# Side-chain requirements of a minibinder against cytochrome c prime

The target is cytochrome c prime from Methylosinus.

Target sequence: MSLSSQWARVVVLGSLAVSGFVASSLAQNAPAGGPSPAKQAVENRRAAFTLIGNSFRWFGAVAKGAAPYDEAEAAKRAARIGFLAGQLDGEFPQDSNLGDPASKATADVWSNRAEFDKKLEKFKVDARAFQEAIAKEKGATDGFKAAVASLGQDCKGCHDTYKVK

Starting binder sequence: MSRARLKRLVRRRARRRRRRPANALSAEVLALMAEFFPDVFDDIDPEDLSHEAILDMLEALVEEGPFDDEDDAAFFRFLLRVHRQQQ

Co-folded model of the target and the binder:
């Protein structure tokens, strides 16, 4: 019995089922000693994007032959990206649009909210599809490279409008 | 902590009383732990692990886990932070 494929399906279903996060920029009566829900959202999305970027950079290096392919690393890094993309739900509440120096999100996230949500949802779906596509490949194949290129376009499409530098 | 010690910890937590079912985030965290350490979790039914057991395992991994890669360690620190924010 392979637990890894069973666990992967559980992760996918769980990620999609957490839509209730949208109602809660609040950390459910958060402890008084913790950071505010808005500040937590800023910190969470920054950490998630950093980890996504670190993981995806490896895929880019492998795709262009700058780093060796490794099946276990591909599986772990793709699972990380897939999970982290889902954790972005609810991490852009309106009250976190305060010009916080720690935030890399532009005000356009909130002024263009419907378009931003559409791009974020596309990224979440495509990150899971990426994970599945990578799992089917046994090397830096044409399929591997195509999956890497496709997800990279999602990153750039969102960054060009919604990420300050 | 060695992988053998981690496997004993996981098996001990799977048999603990005073459990509640894993929530969606805890189930995702458990699946990720199994992806990173398949030899530790290969004989564990995920439905046998409670929310509290999963949190305990995650805390142990962050504190003493057998990570060779700093990016892996940073990811599990993120998982613990997000898990604690839920509860």
């Amino acid at each position: 019995m392979s637990l890894s494929s069973q666990w992967a399906r559980v992760v996918v279903l769980g990620s999609l089922a957490v839509s209730g996060f949208v109602a809660s920029s609040l950390a459910q009566n958060a402890p008084a000693g913790g950071p505010s829900p808005a500040k937590q959202a800023v910190e969470n999305r920054r950490a998630a994007f950093t980890l996504i970027g670190n993981s995806f950079r490896w895929f880019g290096a492998v795709a262009k032959g700058a780093a060796p392919y490794d099946e276990a690393e591909a599986a772990k890094r793709a699972a990380r990206i897939g999970f982290l993309a889902g954790q972005l739900d609810g991490e852009f509440p309106q009250d976190s649009n305060l010009g916080d120096p720690a935030s890399k999100a532009t005000a356009d996230v909130w002024s263009n909210r419907a378009e931003f949500d559409k791009k974020l949802e596309k990224f979440k779906v495509d990150a899971r599809a990426f994970q599945e596509a990578i799992a089917k490949e046994k090397g830096a194949t044409d399929g591997f490279k195509a999956a890497v290129a496709s997800l990279g376009q999602d990153c750039k499409g969102c960054h060009d409008t919604y990420k300050v530098k | 902590m060695s992988r053998a010690r981690l496997k004993r910890l996981v098996r001990r937590r799977a048999r603990r009383r005073r459990r509640r079912p894993a929530n969606a985030l805890s189930a995702e965290v458990l699946a990720l732990m199994a992806e990173f350490f398949p030899d530790v979790f290969d004989d564990i039914d995920p439905e046998d692990l409670s929310h509290e057991a999963i949190l305990d395992m995650l805390e142990a991994l962050v504190e003493e886990g057998p990570f060779d890669d700093e990016d892996d360690a940073a990811f599990f620190r993120f998982l613990l932070r997000v898990h604690r924010q839920q509860q």

All structures and effects on binding described here are computed predictions, not measurements.

## Helices 2 and 4 and the intervening loops

The first mutant introduces Pro46Trp and Gln86Val into the starting binder. The predicted effect on affinity is strongly detrimental. Binder Pro46, in a loop, originally rests against target Trp7, while Gln86 in helix 4 has no stable partner. The mutant cannot be placed reliably on the target, so no new contacts explain the loss. The starting binder remains the template, the best design so far, on which each mutant is built.

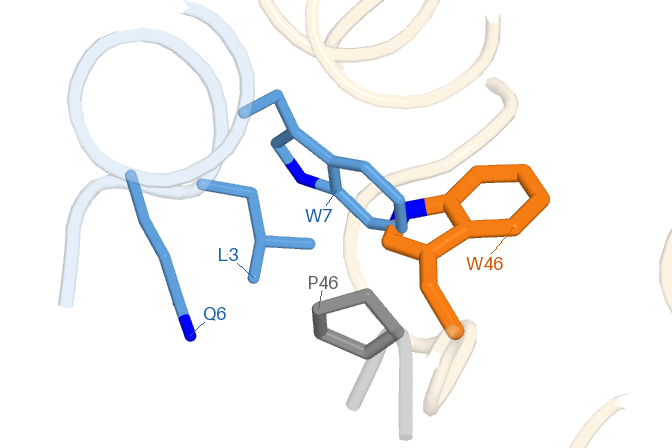
Pro46Trp overlaid on the template's pose, with the old side chain gray, the new one orange, and target Leu3, Gln6 and Trp7 blue. Dashes in these pictures mark polar contacts in a single prediction; the description keeps to bonds found in a majority of the models.

Following Ala27Leu, Phe41Leu, Phe75Ala and Val82His, computed affinity falls far below the template's. No dependable binding mode emerges. Three of the replaced residues only graze the target, but binder Phe75 lies against target Arg80, Phe83 and Leu84. Removing its ring is a plausible cause, though not one this mutant isolates.

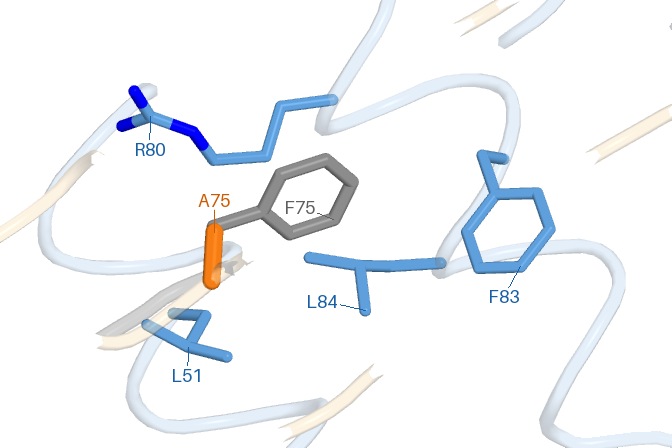
Phe75Ala overlaid on the template's pose, beside target Leu51, Arg80, Phe83 and Leu84.

With Ala31Lys, Glu35Trp, Asp72Met and Arg81Phe in the binder, predicted binding is greatly worsened. In the template, Ala31 touches target Val11, Asp72 forms salt bridges with target Lys76 and Arg80, and Arg81 hydrogen-bonds to target Asn44. The mutant's placement is uncertain, but methionine and phenylalanine side chains could not reproduce those polar interactions.

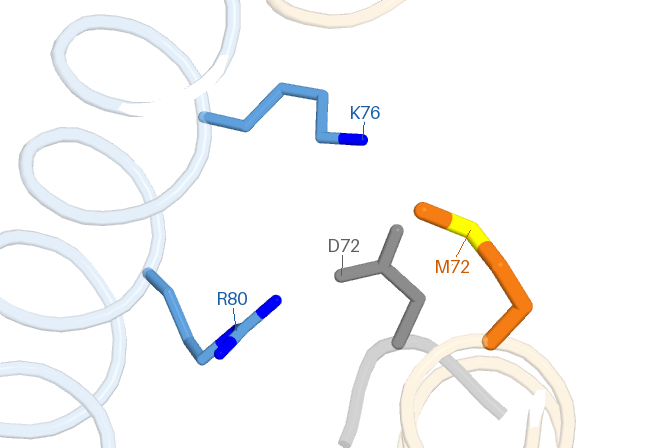
Asp72Met superimposed on the template's pose, with target Lys76 and Arg80.

In the Leu32Val/Phe75Tyr mutant, modelled recognition of the target is about equal to the template's. The binder shifts, and the shorter Val32 in helix 2 loses leucine's contacts with target Ala79 and Phe83. Binder Tyr75 still meets target Arg80, Phe83 and Leu84, suggesting that another aromatic ring can serve here. Neither substitution is retained.

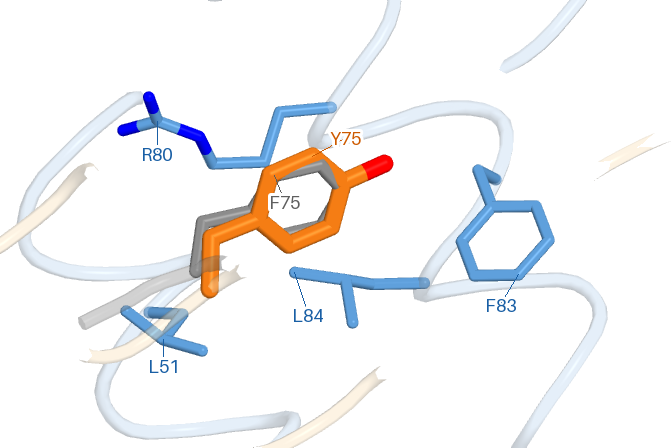
Phe75Tyr among target Leu51, Arg80, Phe83 and Leu84.

Against the template, the mutant carrying Leu25Ala, Leu32Ser, Asp71Phe and Leu79Phe is predicted to bind far more weakly. All three binder leucines originally touch target Phe83, and Asp71 lies at the fringe of target Arg77 and Arg80. Disrupting the nonpolar cover over Phe83 may be responsible, although there is no trustworthy model of the new complex.

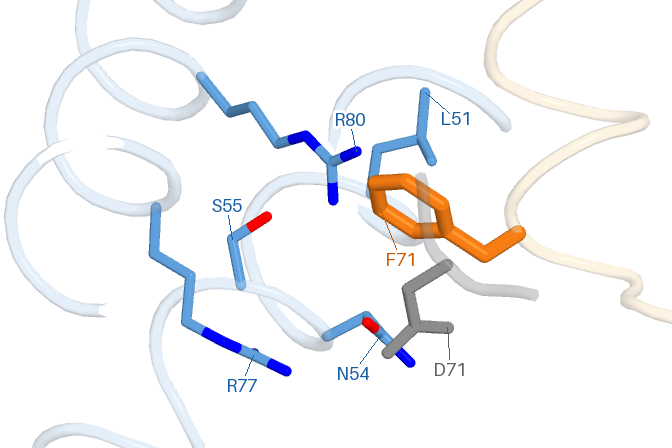
Asp71Phe near target Leu51, Asn54, Ser55, Arg77 and Arg80.

Glu28Ser with Pro46His amounts to a roughly neutral change in predicted binding. Binder Ser28 keeps glutamate's contact with target Phe83, whereas His46 gives up proline's contact with target Trp7. As the binder moves, its Leu32 also leaves target Ala79. Both lost contacts appear dispensable here, and the template is unchanged.

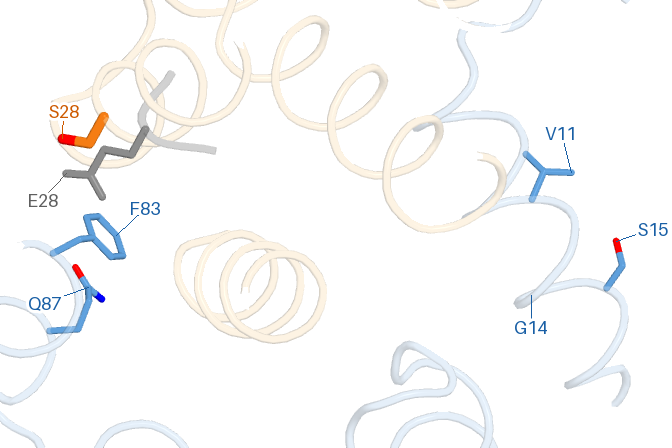
Glu28Ser with target Val11, Gly14, Ser15, Phe83 and Gln87.

For Ala34Gly, no appreciable effect on affinity is expected. Removing this methyl group from helix 2 ends its contact with target Trp7, again suggesting that the tryptophan contributes little. The glycine is not carried forward.

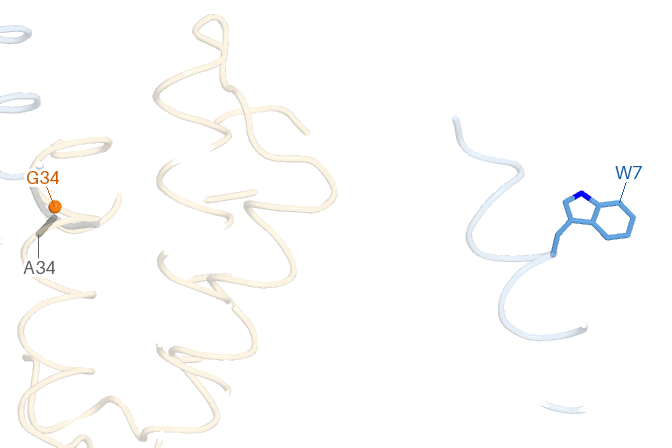
Ala34Gly beside target Trp7.

After Ala24Asp, Glu35Ile, Asp72Leu and Leu79Tyr, predicted affinity decreases sharply from the template's. Originally, binder Ala24 touches target Gly14, Glu35 skims target Ala75, and Leu79 meets target Phe83. The mutant finds no convincing position. Losing the salt bridges of binder Asp72 is one possible reason, but the other substitutions may share responsibility.

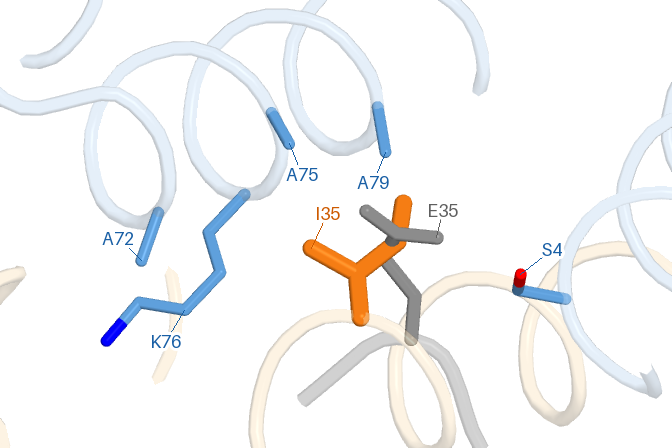
Glu35Ile overlaid on the template's pose, near target Ala72, Ala75, Lys76 and Ala79.

## Polar borders around target Phe83 and Asn44

With Glu28Gln alone in the binder, predicted binding is improved. Like glutamate, Gln28 lies against target Phe83, but in a shifted pose it also hydrogen-bonds to target Arg128. A neutral amide is probably easier to shelter beside an aromatic ring than a carboxylate, which is costly to strip of water. This mutant becomes the template.

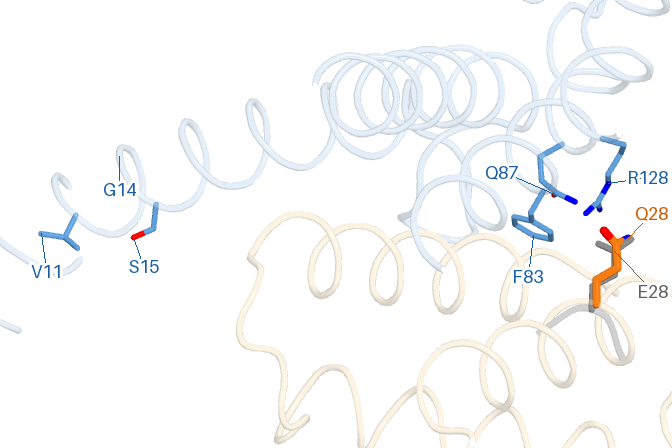
Glu28Gln with target residues including Phe83, Gln87 and Arg128.

In the mutant bearing Leu25Tyr, Asp69Glu, Leu79Val and Gln85Lys, computed recognition roughly matches the new template's. Binder Tyr25 and Val79 preserve contact with target Phe83. Glu69 loses aspartate's salt bridge to target Arg77, and Lys85 loses glutamine's hydrogen bonds to target Gln40 and Asn44. The binder shifts, bringing its Val82 against target Gln87 while parting Gln28 from target Arg128 and Phe78 from target Leu51 and Phe83. The contacts do not explain why these losses cost so little, and the template stands.

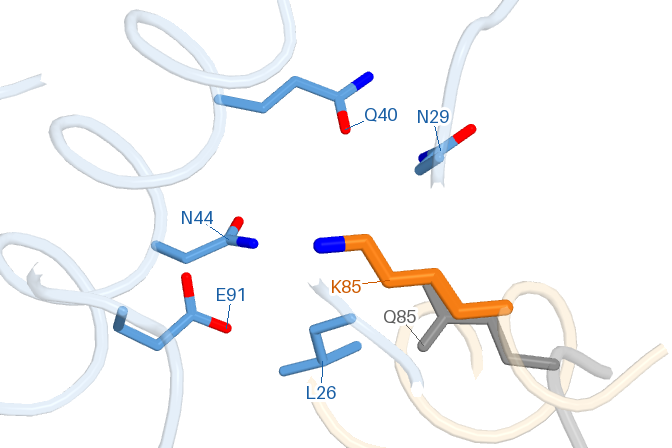
Gln85Lys near target Gln40, Asn44 and Glu91, with the old binder laid onto the new pose.

Relative to the template, Asp69Leu with Gln85Phe gives much weaker predicted binding. Leucine in the binder's loop removes a repulsion from target Glu73, but also the salt bridge to target Arg77. Binder Phe85 makes no lasting contact in place of the hydrogen bonds to target Gln40 and Asn44, and binder Phe78 leaves Asn44. Since the preceding mutant tolerates losing the same bonds, the trouble may lie in placing hydrophobic groups in polar surroundings.

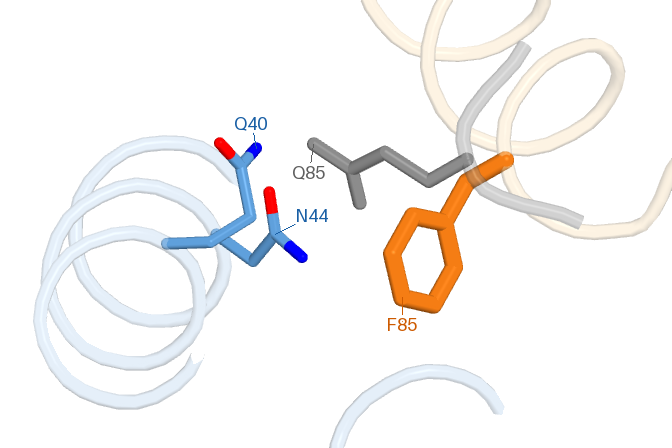
Gln85Phe with target Gln40 and Asn44.

Taken together, Gln28Glu, Leu32Pro, Glu35Val and Val82Arg are computed to be about neutral. Binder residue 28 trades its hydrogen bond to target Arg128 for one to target Gln87, which binder Arg82 now also engages. Pro32 keeps target Phe83 but loses Ala79, while Val35 extends glutamate's contact with target Ala75 to Lys76 and Ala79. Elsewhere, binder Leu25 leaves target Phe83, and target Leu51 meets binder Asp71 instead of Phe78. Gains and losses may cancel; nothing is adopted.

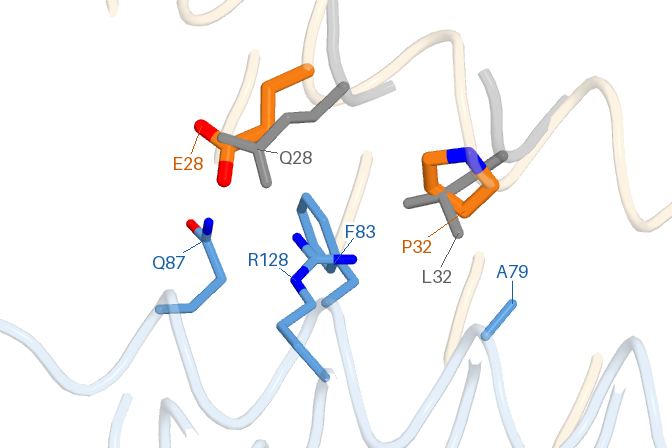
Gln28Glu and Leu32Pro with target Ala79, Phe83, Gln87 and Arg128.

The expected effect of Gln28Val and Asp72Phe on affinity is severely detrimental. No reliable complex is obtained. Valine cannot supply the hydrogen bond to target Arg128, nor phenylalanine the salt bridges to target Lys76 and Arg80. Because neutral mutants also lack the Arg128 bond, suspicion falls more on binder position 72.

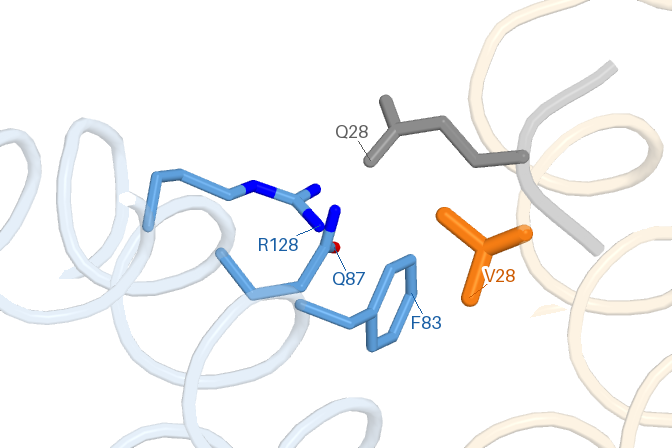
Gln28Val superimposed on the template's pose, with target Phe83, Gln87 and Arg128.

## The aromatic residues of helix 4

With Phe75Val as the binder's only substitution, modelled binding is greatly worsened. Phenylalanine spans target Arg80, Phe83 and Leu84, whereas valine meets target Ala47 and Leu51 in a different binding arrangement. This isolates the importance of position 75. A short, branched side chain probably cannot fill the space the ring occupies, and it is also less suited to a helix.

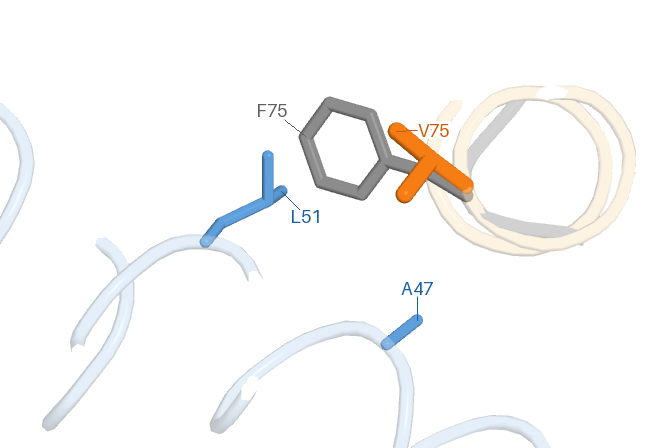
Phe75Val beside target Ala47 and Leu51, with the old binder laid onto the new pose.

In the mutant combining Leu32Val, Phe75Leu, Phe78Tyr and Val82Ala, predicted recognition is far poorer than in the template. Binder Val32 loses target Ala79, Leu75 loses target Phe83, and Ala82 lacks valine's glancing contacts. Tyr78 keeps most of phenylalanine's neighbors, including target Ala47, Ala48 and Leu84, but not Leu51. Thinner packing and a hydroxyl in a largely nonpolar site may both contribute.

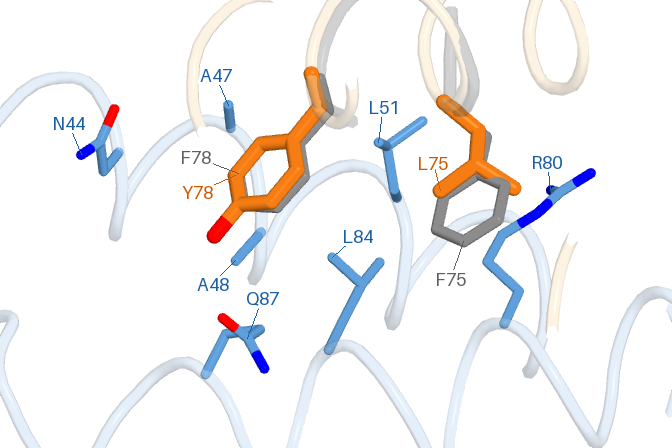
Phe78Tyr and Phe75Leu among target Asn44, Ala47, Ala48, Leu51, Arg80, Leu84 and Gln87.

## The basic patch at target Lys76, Arg77 and Arg80

Phe36Glu with Leu79Met represents a predicted improvement. Binder Phe36, in helix 2, leans on target Lys76 and Arg80 without balancing their charge, whereas Glu36 forms a salt bridge with Arg80. Binder Met79 maintains leucine's contact with target Phe83. Charge pairing is the likelier explanation, although neither substitution is tested alone. Both enter the template.

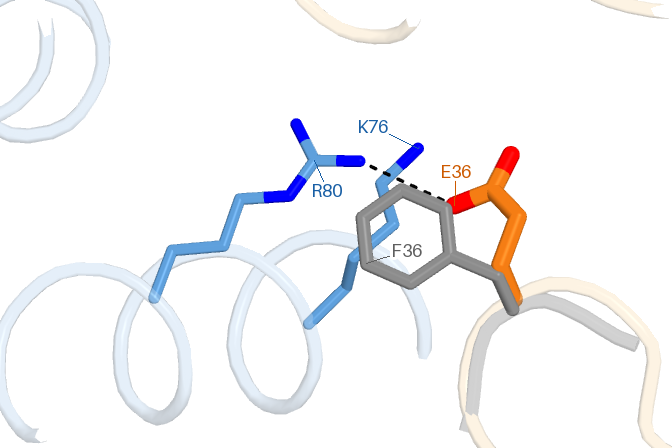
Phe36Glu beside target Lys76 and Arg80, with the old binder laid onto the new pose.

Glu35Val, Glu36Asp, Asp71Glu and Ala73Gln together give stronger computed binding than this template. Binder Val35 preserves contact with target Lys76, and Asp36 now touches that lysine while keeping the bridge to target Arg80. Glu71, one methylene longer than aspartate, stays against target Asn54 and gains a salt bridge to target Arg77. Binder residue 73 has no persistent contact before or after. A closer fit to the basic patch may account for the gain, and all four substitutions are carried forward.

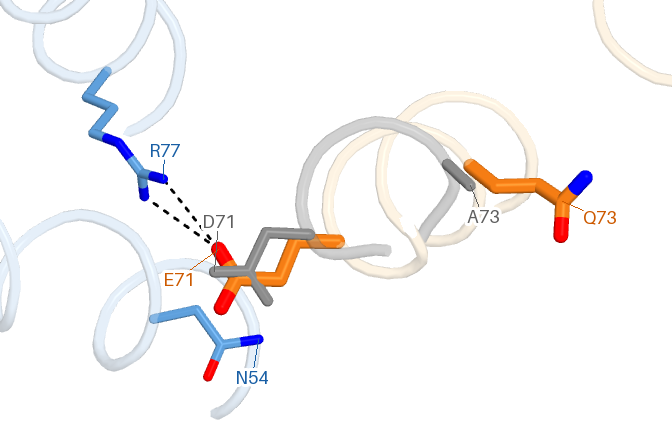
Asp71Glu and Ala73Gln with target Asn54 and Arg77.

The combination of Leu30Ala, Asp42Gly, Asp72Asn and Phe75Tyr is a predicted setback. Binder positions 30 and 42 have no stable target partner in either design. Asn72 offers a hydrogen bond to target Arg80 in place of salt bridges to Lys76 and Arg80, and both binder Tyr75 and Phe78 lose target Phe83. Since an earlier mutant tolerates Tyr75, the missing charge is a reasonable suspect, though altered packing may contribute. The template is kept.

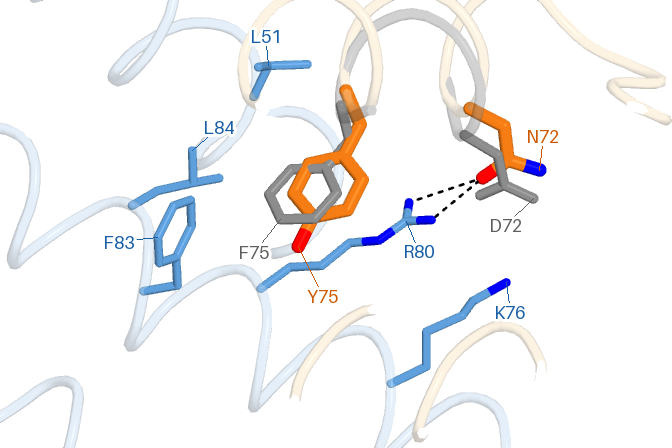
Phe75Tyr and Asp72Asn with target Leu51, Lys76, Arg80, Phe83 and Leu84.

## The interface as a whole

The best design carries Glu28Gln, Glu35Val, Phe36Asp, Asp71Glu, Ala73Gln and Leu79Met, and is predicted to bind far better than the starting binder.

Final sequence: MSRARLKRLVRRRARRRRRRPANALSAQVLALMAVDFPDVFDDIDPEDLSHEAILDMLEALVEEGPFDDEEDQAFFRFMLRVHRQQQ

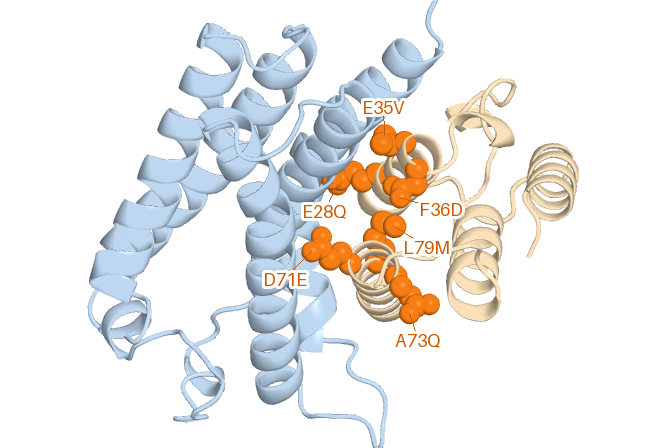
The final complex, with the target pale blue, the binder pale orange, and side chains that differ from the start as orange spheres.

The predictions favor a nonpolar center with polar and acidic borders. Binder Phe75 and Phe78 cover the surface around target Leu51, Phe83 and Leu84, and the evidence for an aromatic ring is clearest at position 75. Binder Leu25, Leu32 and Met79 surround target Phe83 and tolerate some variation. Beside them, glutamine is preferred to glutamate at position 28, where it reaches target Arg128.

Opposite target Lys76, Arg77 and Arg80, the models favor carboxylates at binder positions 36, 71 and 72. Near target Gln40 and Asn44, they favor polar side chains such as binder Arg81 and Gln85. Both preferences are inferred from combined substitutions. The changes to avoid are shrinking Phe75, neutralizing Asp72, and putting hydrophobic residues at the binder's polar positions 69, 71, 81 and 85.